Engineer: The target is an outer membrane surface antigen from Burkholderiaceae, possibly just one domain of it: MLTAKWHGLCAAALLGLAWPAHAYYDHFLSGTIIGTLDKDQVAALRTTFGKALTDSDDGASVPFHLDASTSNAKSKATDGTFTPLKTRTENGQRCRKVRSELRQPGRQPERWTGWYCQQSDGDWKKTMIKD

The starting binder is an antibody Fv: VH: QVQLQQSGTELMRPGASVKISCKAFGYTFTTYLMNWMKQRPGQGLDWIGYIDPSYGEATNNRKFKGKATLTVDRSSSTAYMELSSLTSEDSAVYYCARFDPLLSLIEYWGQGTLVTVSA VL: DIVLTQSPTYLAVSLGQRATISCRASESNSDDSRLSLHWYQQKPGQPPKLLIYRASYLDSGIPARFSGSGSRTDFTLTINPVETDDVATYYCQQSYDGRITFGSGTKLEIK

Predicted complex (target, then binder):
Amino acid sequence: MLTAKWHGLCAAALLGLAWPAHAYYDHFLSGTIIGTLDKDQVAALRTTFGKALTDSDDGASVPFHLDASTSNAKSKATDGTFTPLKTRTENGQRCRKVRSELRQPGRQPERWTGWYCQQSDGDWKKTMIKD
Amino acid sequence: QVQLQQSGTELMRPGASVKISCKAFGYTFTTYLMNWMKQRPGQGLDWIGYIDPSYGEATNNRKFKGKATLTVDRSSSTAYMELSSLTSEDSAVYYCARFDPLLSLIEYWGQGTLVTVSA
Amino acid sequence: DIVLTQSPTYLAVSLGQRATISCRASESNSDDSRLSLHWYQQKPGQPPKLLIYRASYLDSGIPARFSGSGSRTDFTLTINPVETDDVATYYCQQSYDGRITFGSGTKLEIK
């Protein structure tokens, strides 16, 4: 019975090191903007995120827009920004601390910060880095 | 294009162990979770567990604790499942499947590996 | 653990008619179970194929005659009109904290 200590979404995000570092807990998606996105919107989000981390300078706020999907009547347009904050080299990898914000009609804006390291194929992976 | 290729049919004796593979193509192996499922003939699907390829960390269904061991080889983008102490109850088709954590979704499946355990 | 109960176990429908398959979860996962409730079609000798994700989102390339609805603990897959290619077993599937549960399955046949 592996019971993750759930100290709330904010506490879980801040205490990622206190849980299995990379265990997935999909109850975090409930009530979130990401939890409302369809496959096309998630693919676009990943593409925009990857491009922002690869191409932009620290401090540059990169806006993005996800169109509402036409295949789902409940789909909503979603806006946001990705802002790289710091860049470091860790174990030969380019790693960046990124502030992310998502906005959607009828919802509070959602913000989080995390470290991501570029993989050999160019994709970015969430990584635990002590700041 | 996303593809999962599993190793071929295994004909096994009781008490043996078997290790089956799932090679990933067309995506970044380390950014998604790899799941394994069991399906006995004419029956539904049982979730065995998943592994995070970045860290080699597995989470198993307690029903399969001690039966199934999940590992990865990141350099070859390959996931493995080892079944130990085989019995006739282990005769099934085994699937690997990719889990997308942003969608909470399994979309891509391997073709399945038949394991047959007989005396 | 969440148990997904599908009904009926066997369903025979005339060509051109509507098929309705029910999936009931033993409990609701906290806020909105639709986020992790999915429907799959499986034909003999093949892996499951995704039809509907997040309860009602139609996957790419799936005909519009498939639809999904429901919330909390009660979910429905609808096929209208039923065609010969739809003979298969259908599963609902849900995840909670990465843990995966499948429904018991519904086998669809043409009368």
């Amino acid at each position: 019975m592996l019971t993750a200590k759930w100290h709330g979404l904010c506490a879980a995000a801040l205490l990622g090191l206190a849980w299995p570092a990379h265990a997935y807990y999909d109850h975090f998606l409930s009530g979130t903007i990401i939890g409302t996105l369809d496959k096309d919107q998630v693919a676009a989000l990943r593409t925009t995120f990857g491009k922002a981390l690869t191409d932009s300078d620290d401090g540059a706020s990169v806006p993005f827009h996800l169109d509402a999907s036409t295949s789902n009547a409940k789909s909503k347009a979603t806006d946001g920004t990705f802002t790289p904050l710091k860049t470091r080299t860790e174990n030969g990898q380019r790693c960046r601390k990124v502030r992310s914000e998502l906005r959607q009609p009828g919802r509070q804006p959602e913000r989080w910060t995390g470290w991501y390291c570029q993989q050999s194929d160019g994709d970015w992976k969430k990584t635990m880095i002590k700041d | 294009q996303v593809q999962l290729q599993q190793s071929g049919t295994e004909l096994m004796r009781p008490g043996a162990s078997v290790k089956i593979s799932c090679k990933a193509f067309g995506y970044t192996f380390t950014t998604y979770l790899m799941n394994w499922m069991k399906q006995r003939p004419g029956q539904g699907l049982d979730w065995i567990g998943y592994i995070d390829p970045s860290y080699g960390e597995a989470t198993n269904n307690r029903k399969f604790k001690g039966k199934a061991t999940l590992t990865v080889d990141r350099s070859s983008s390959t996931a493995y499942m080892e079944l130990s102490s085989l019995t006739s109850e282990d005769s099934a088709v085994y699937y690997c499947a990719r889990f997308d954590p942003l969608l909470s979704l399994i979309e891509y499946w391997g073709q399945g590996t038949l394991v047959t355990v007989s005396a | 653990d969440i148990v997904l109960t599908q009904s009926p176990t066997y369903l025979a429908v005339s060509l051109g008619q509507r098929a309705t398959i029910s999936c009931r979860a033993s409990e609701s996962n906290s806020d909105d179970s639709r986020l992790s409730l999915h429907w799959y079609q499986q034909k003999p000798g093949q892996p499951p194929k995704l039809l509907i994700y997040r309860a009602s989102y139609l996957d790419s390339g799936i005909p519009a005659r498939f639809s999904g609805s429901g919330s909390r603990t009660d979910f429905t897959l609808t096929i209208n009109p039923v065609e010969t290619d739809d003979v298969a077993t259908y599963y609902c599937q849900q995840s909670y904290d990465g843990r995966i549960t499948f429904g018991s399955g519904t086998k669809l046949e043409i009368k």

Where do they meet?

Analyst: Mainly along the target's helical stretch from His22 to Arg46, and at a strand carrying Lys125. H: and L: mark the antibody's heavy and light chains, each numbered sequentially, and unprefixed residues are the target's. All structures and shifts in binding here are computed, not measured. Each mutant is compared with the template, the best design so far.

Engineer: What does H:P101V + L:D32L do?

Analyst: It is predicted to bind better and becomes the template. In CDR-H3, valine keeps proline's packing against Tyr24 but loses its backbone hydrogen bond. In CDR-L1, leucine gives up a backbone hydrogen bond to Ser30 and finds no steady partner. H:Tyr55 gains a hydrogen bond to Thr127, while some packing elsewhere goes. These contacts don't clearly explain the gain, and neither change can be credited alone.

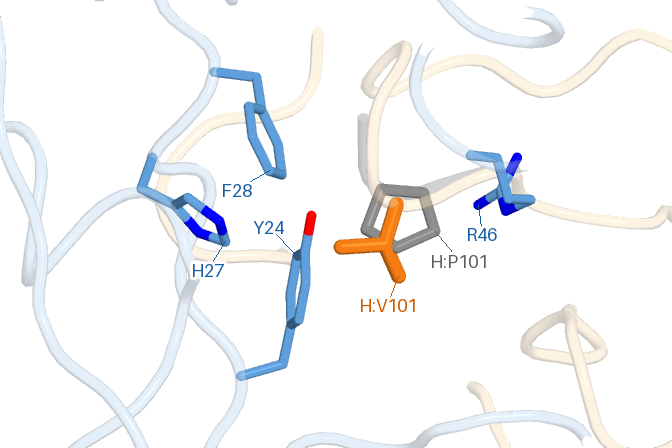
H:P101V near Tyr24, His27, Phe28 and Arg46, with the old side chain gray, the new one orange and target residues blue. Throughout, dashed lines are the polar contacts of just the one model drawn; some don't hold up in repeat predictions, and the text doesn't count them.

Engineer: And H:E57K + L:R34N?

Analyst: Predicted binding is about the same, so the template stays. H:Glu57 in CDR-H2 only grazes Ala21 and His22, and lysine makes no lasting contact. L:Arg34 in CDR-L1 brushes Ser30, whereas asparagine packs against it. Both original charges seem peripheral.

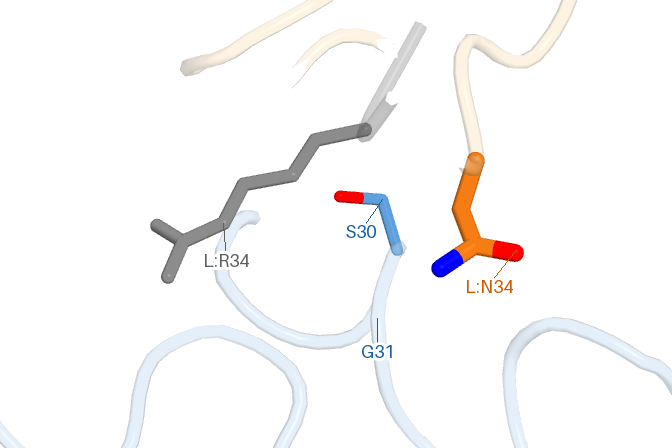
L:R34N beside Ser30 and Gly31, with the old binder overlaid on the new pose.

Engineer: What about L:S36K?

Analyst: That is predicted to weaken binding. This CDR-L1 serine has no steady target contact, and lysine just reaches Ser30 and Gly35. The pose shifts, costing the H:Asp52 salt bridge to Lys125 and the H:Tyr55 bond to Thr127. The long, charged side chain may be hard to accommodate here.

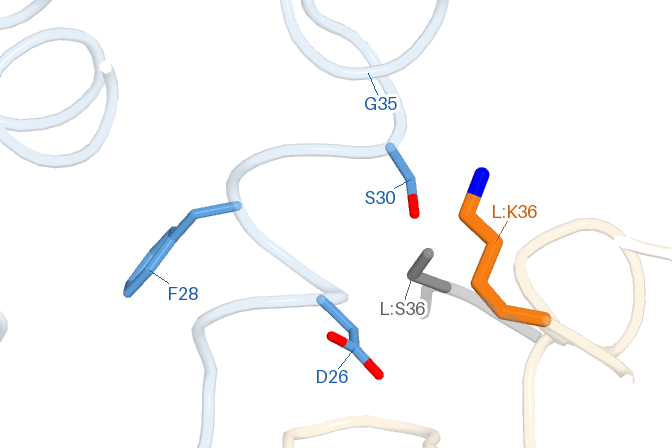
L:S36K with Asp26, Phe28, Ser30 and Gly35.

Engineer: How does L:R34K fare?

Analyst: It is predicted to be harmless, with no real gain. Lysine keeps the positive charge and turns a glancing contact with Ser30 into a backbone hydrogen bond. New heavy-chain contacts with His22 and Tyr25 don't earn it the template's place either.

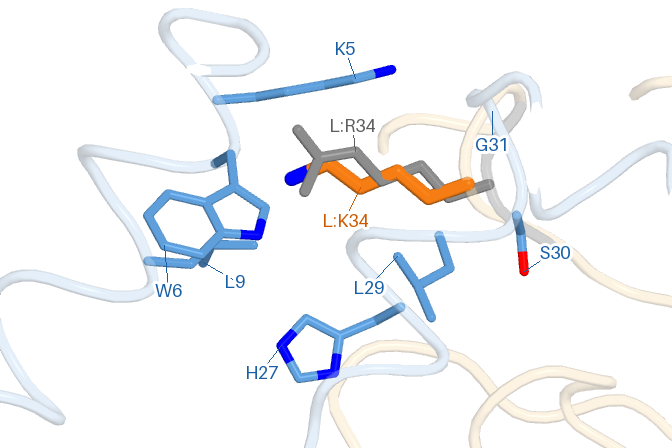
L:R34K with nearby target residues, including His27, Leu29, Ser30 and Gly31.

Engineer: What happens with L:Y53N?

Analyst: The mutant is predicted to bind far worse. This framework tyrosine packs against Asp38 and Lys39 and hydrogen-bonds to the Lys39 backbone. Asparagine probably lacks the reach and broad surface to do both, but no reliable bound arrangement emerges, so its contacts are unknown.

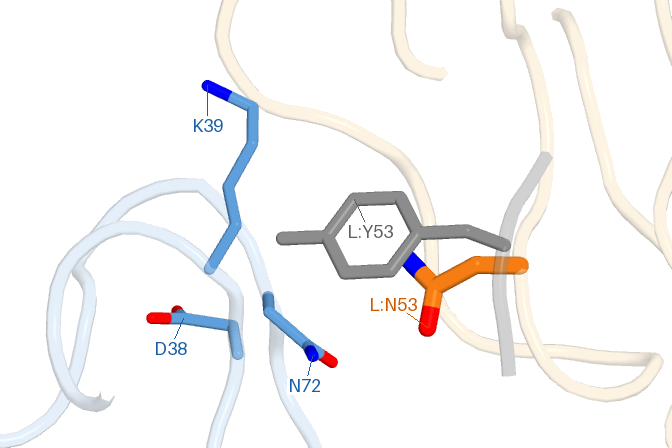
L:Y53N with Asp38, Lys39 and Asn72.

Engineer: And H:L105I + L:Y53R?

Analyst: Together they are predicted to be very harmful, again leaving the pose uncertain. H:Leu105 in CDR-H3 only skims Lys39, so losing the tyrosine is the likelier cause, though isoleucine may contribute. Arginine offers length and hydrogen-bond donors, but no aromatic ring.

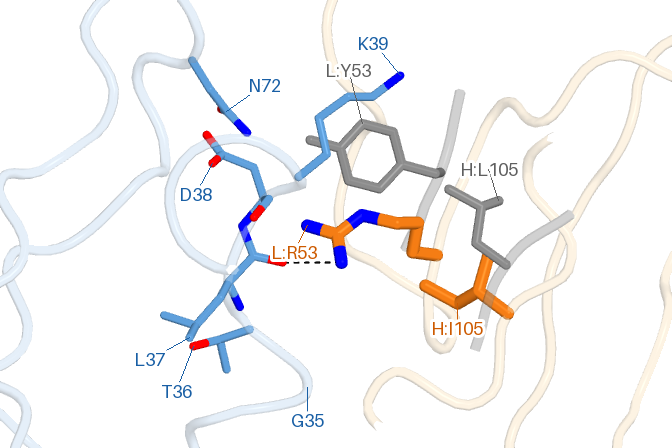
L:Y53R and H:L105I with Gly35 through Lys39 and Asn72.

Engineer: What comes of H:D52E + L:R34Y?

Analyst: Binding is predicted to hold level, and the template stands. In CDR-H2, the longer glutamate preserves aspartate's salt bridge to Lys125 and adds packing there. Tyrosine lies against Ser30 and Gly31, closer than arginine does. More contact need not improve the prediction.

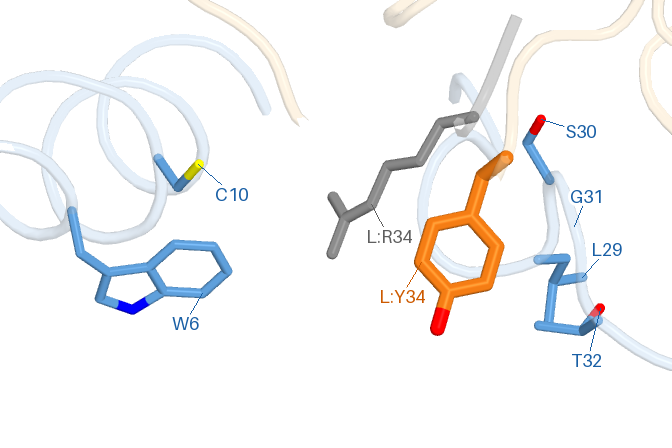
L:R34Y with nearby target residues, including Leu29 through Thr32.

Engineer: Moving to CDR-L3, what about L:D97M?

Analyst: The predicted effect is neutral. Aspartate hardly meets Tyr24 in this template, while methionine packs against Trp19 and Phe28. Its flexible, nonpolar chain suits aromatic neighbours, yet brings no evident advantage.

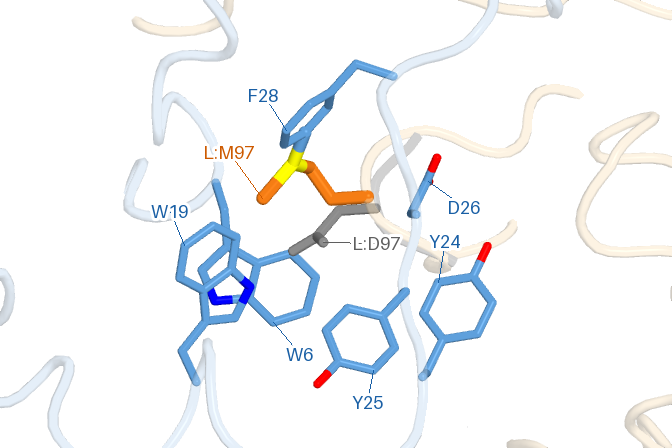
L:D97M with Trp19, Tyr24, Asp26 and Phe28 among the target residues.

Engineer: And L:D97H?

Analyst: It too leaves predicted binding about unchanged, so aspartate stays. In place of the faint Tyr24 contact, histidine makes a backbone hydrogen bond to Asp26, which needs no particular side chain.

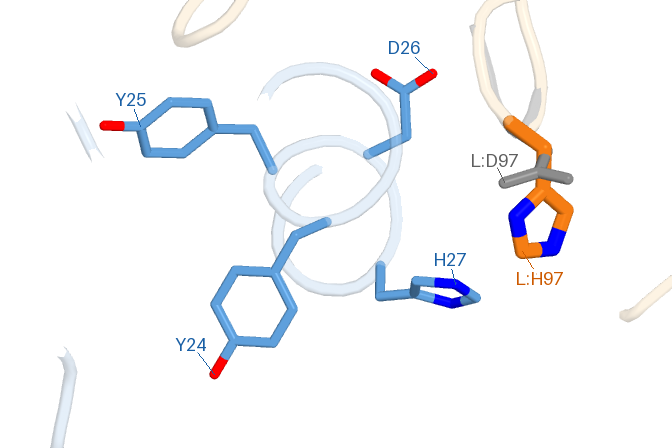
L:D97H with Tyr24, Tyr25, Asp26 and His27.

Engineer: What does H:E107Y do?

Analyst: It is predicted to strengthen binding and joins the template. This CDR-H3 glutamate packs against Lys39 and forms a salt bridge with it; tyrosine keeps only the packing. A ring may suit lysine's hydrocarbon stem while costing less to strip of water. New packing elsewhere may also help: H:Phe99 on Asp26, H:Leu102 on Ile34 and L:Arg34 on His27.

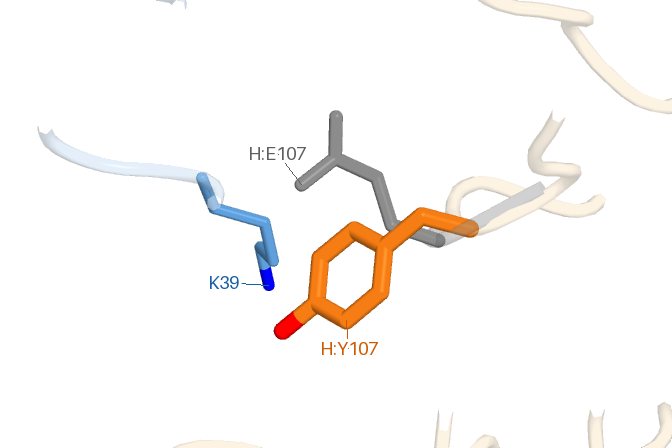
H:E107Y beside Lys39.

Engineer: On that template, how does L:D97N do?

Analyst: The prediction is weaker binding. L:Asp97 now packs against Tyr24 and makes a backbone hydrogen bond to Asp26, despite their like charges. Asparagine removes that repulsion but engages His27 instead, and both H:Val101 and L:Ser95 lose contact with Asp26. That rearrangement may be the cost. Methionine and histidine were tolerated on the earlier template, so an acid isn't necessarily required.

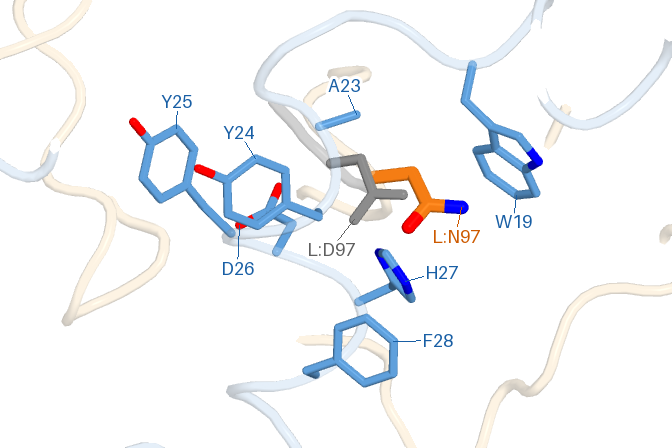
L:D97N with Trp19 and Ala23 through Phe28.

Engineer: And L:R34S + L:L35F?

Analyst: This pair is predicted to bind worse. Serine loses arginine's packing against His27 and Gly31. Phenylalanine covers Leu29, Ser30 and Gly35, where leucine merely brushed His27. Meanwhile H:Leu102 and L:Arg54 both let go of Ile34. The ring may disturb its neighbours, or the arginine may matter more in this template; the two can't be separated.

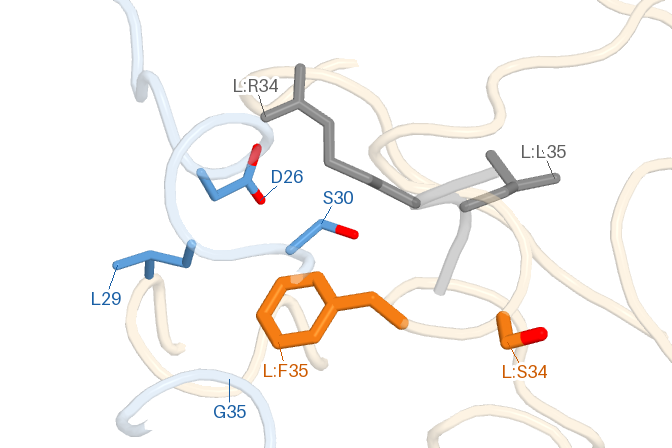
L:L35F and L:R34S near Asp26, Leu29, Ser30 and Gly35, with the old binder overlaid on the new pose.

Engineer: What about H:T31I + H:S104D?

Analyst: The combination is predicted to be harmful. In CDR-H1, isoleucine turns slight contacts with Asp123 and Lys125 into packing. In CDR-H3, aspartate loses serine's hydrogen bond to Asp26, and H:Phe99 and H:Val101 leave that residue too. Repulsion between the acids is plausible, though neither change appears alone.

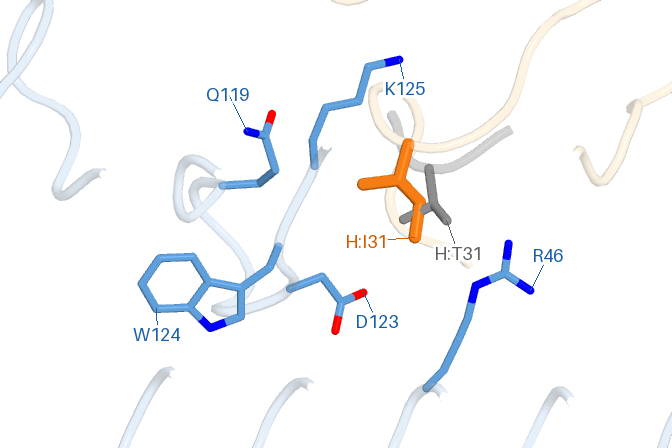
H:T31I with Arg46, Gln119, Asp123, Trp124 and Lys125.

Engineer: And H:L102V?

Analyst: Little difference in binding is predicted, and leucine stays. The shorter valine still packs against Val42 and Arg46 but no longer reaches Ile34, suggesting that contact is dispensable.

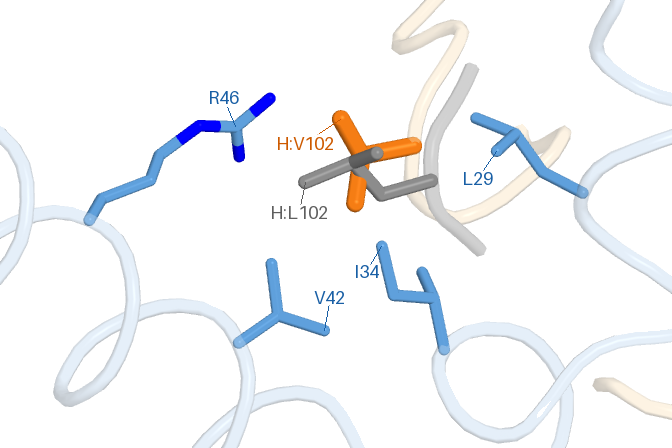
H:L102V with Leu29, Ile34, Val42 and Arg46.

Engineer: Which design comes out best overall?

Analyst: The one with H:P101V + L:D32L + H:E107Y, predicted to bind far better than the start, with a confidently modelled interface: VH: QVQLQQSGTELMRPGASVKISCKAFGYTFTTYLMNWMKQRPGQGLDWIGYIDPSYGEATNNRKFKGKATLTVDRSSSTAYMELSSLTSEDSAVYYCARFDVLLSLIYYWGQGTLVTVSA VL: DIVLTQSPTYLAVSLGQRATISCRASESNSDLSRLSLHWYQQKPGQPPKLLIYRASYLDSGIPARFSGSGSRTDFTLTINPVETDDVATYYCQQSYDGRITFGSGTKLEIK

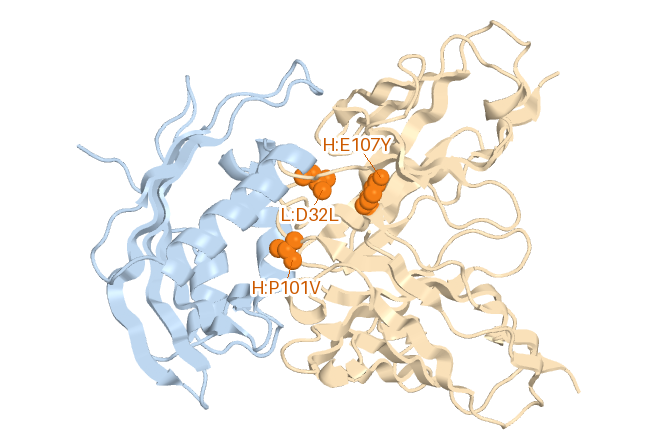
The final complex, with the target pale blue, the binder pale orange and side chains that differ from the start as orange spheres.

Engineer: So what does this target want from a binder?

Analyst: The predictions favor tyrosines at L:53 and H:107 against Lys39, with L:Asp59 supplying a salt bridge. They favor keeping the contacts around Asp26: hydroxyls from H:Ser104 and L:Ser95, and nonpolar packing from H:Phe99 and H:Val101, whose valine arrives together with L:Leu32. H:102 accepts leucine or valine against Val42 and Arg46, and H:52 accepts either acid facing Lys125. L:Arg54 holding the target backbone and H:Asp100 pairing with Arg46 also support the modelled interface, though neither is varied.

Avoid replacing L:Tyr53, or putting lysine at L:36 or asparagine at L:97. On evidence from paired changes only, be wary of an acid at H:104 and of serine at L:34 with phenylalanine at L:35. Extra contacts at L:34 or L:97 bring no predicted gain by themselves.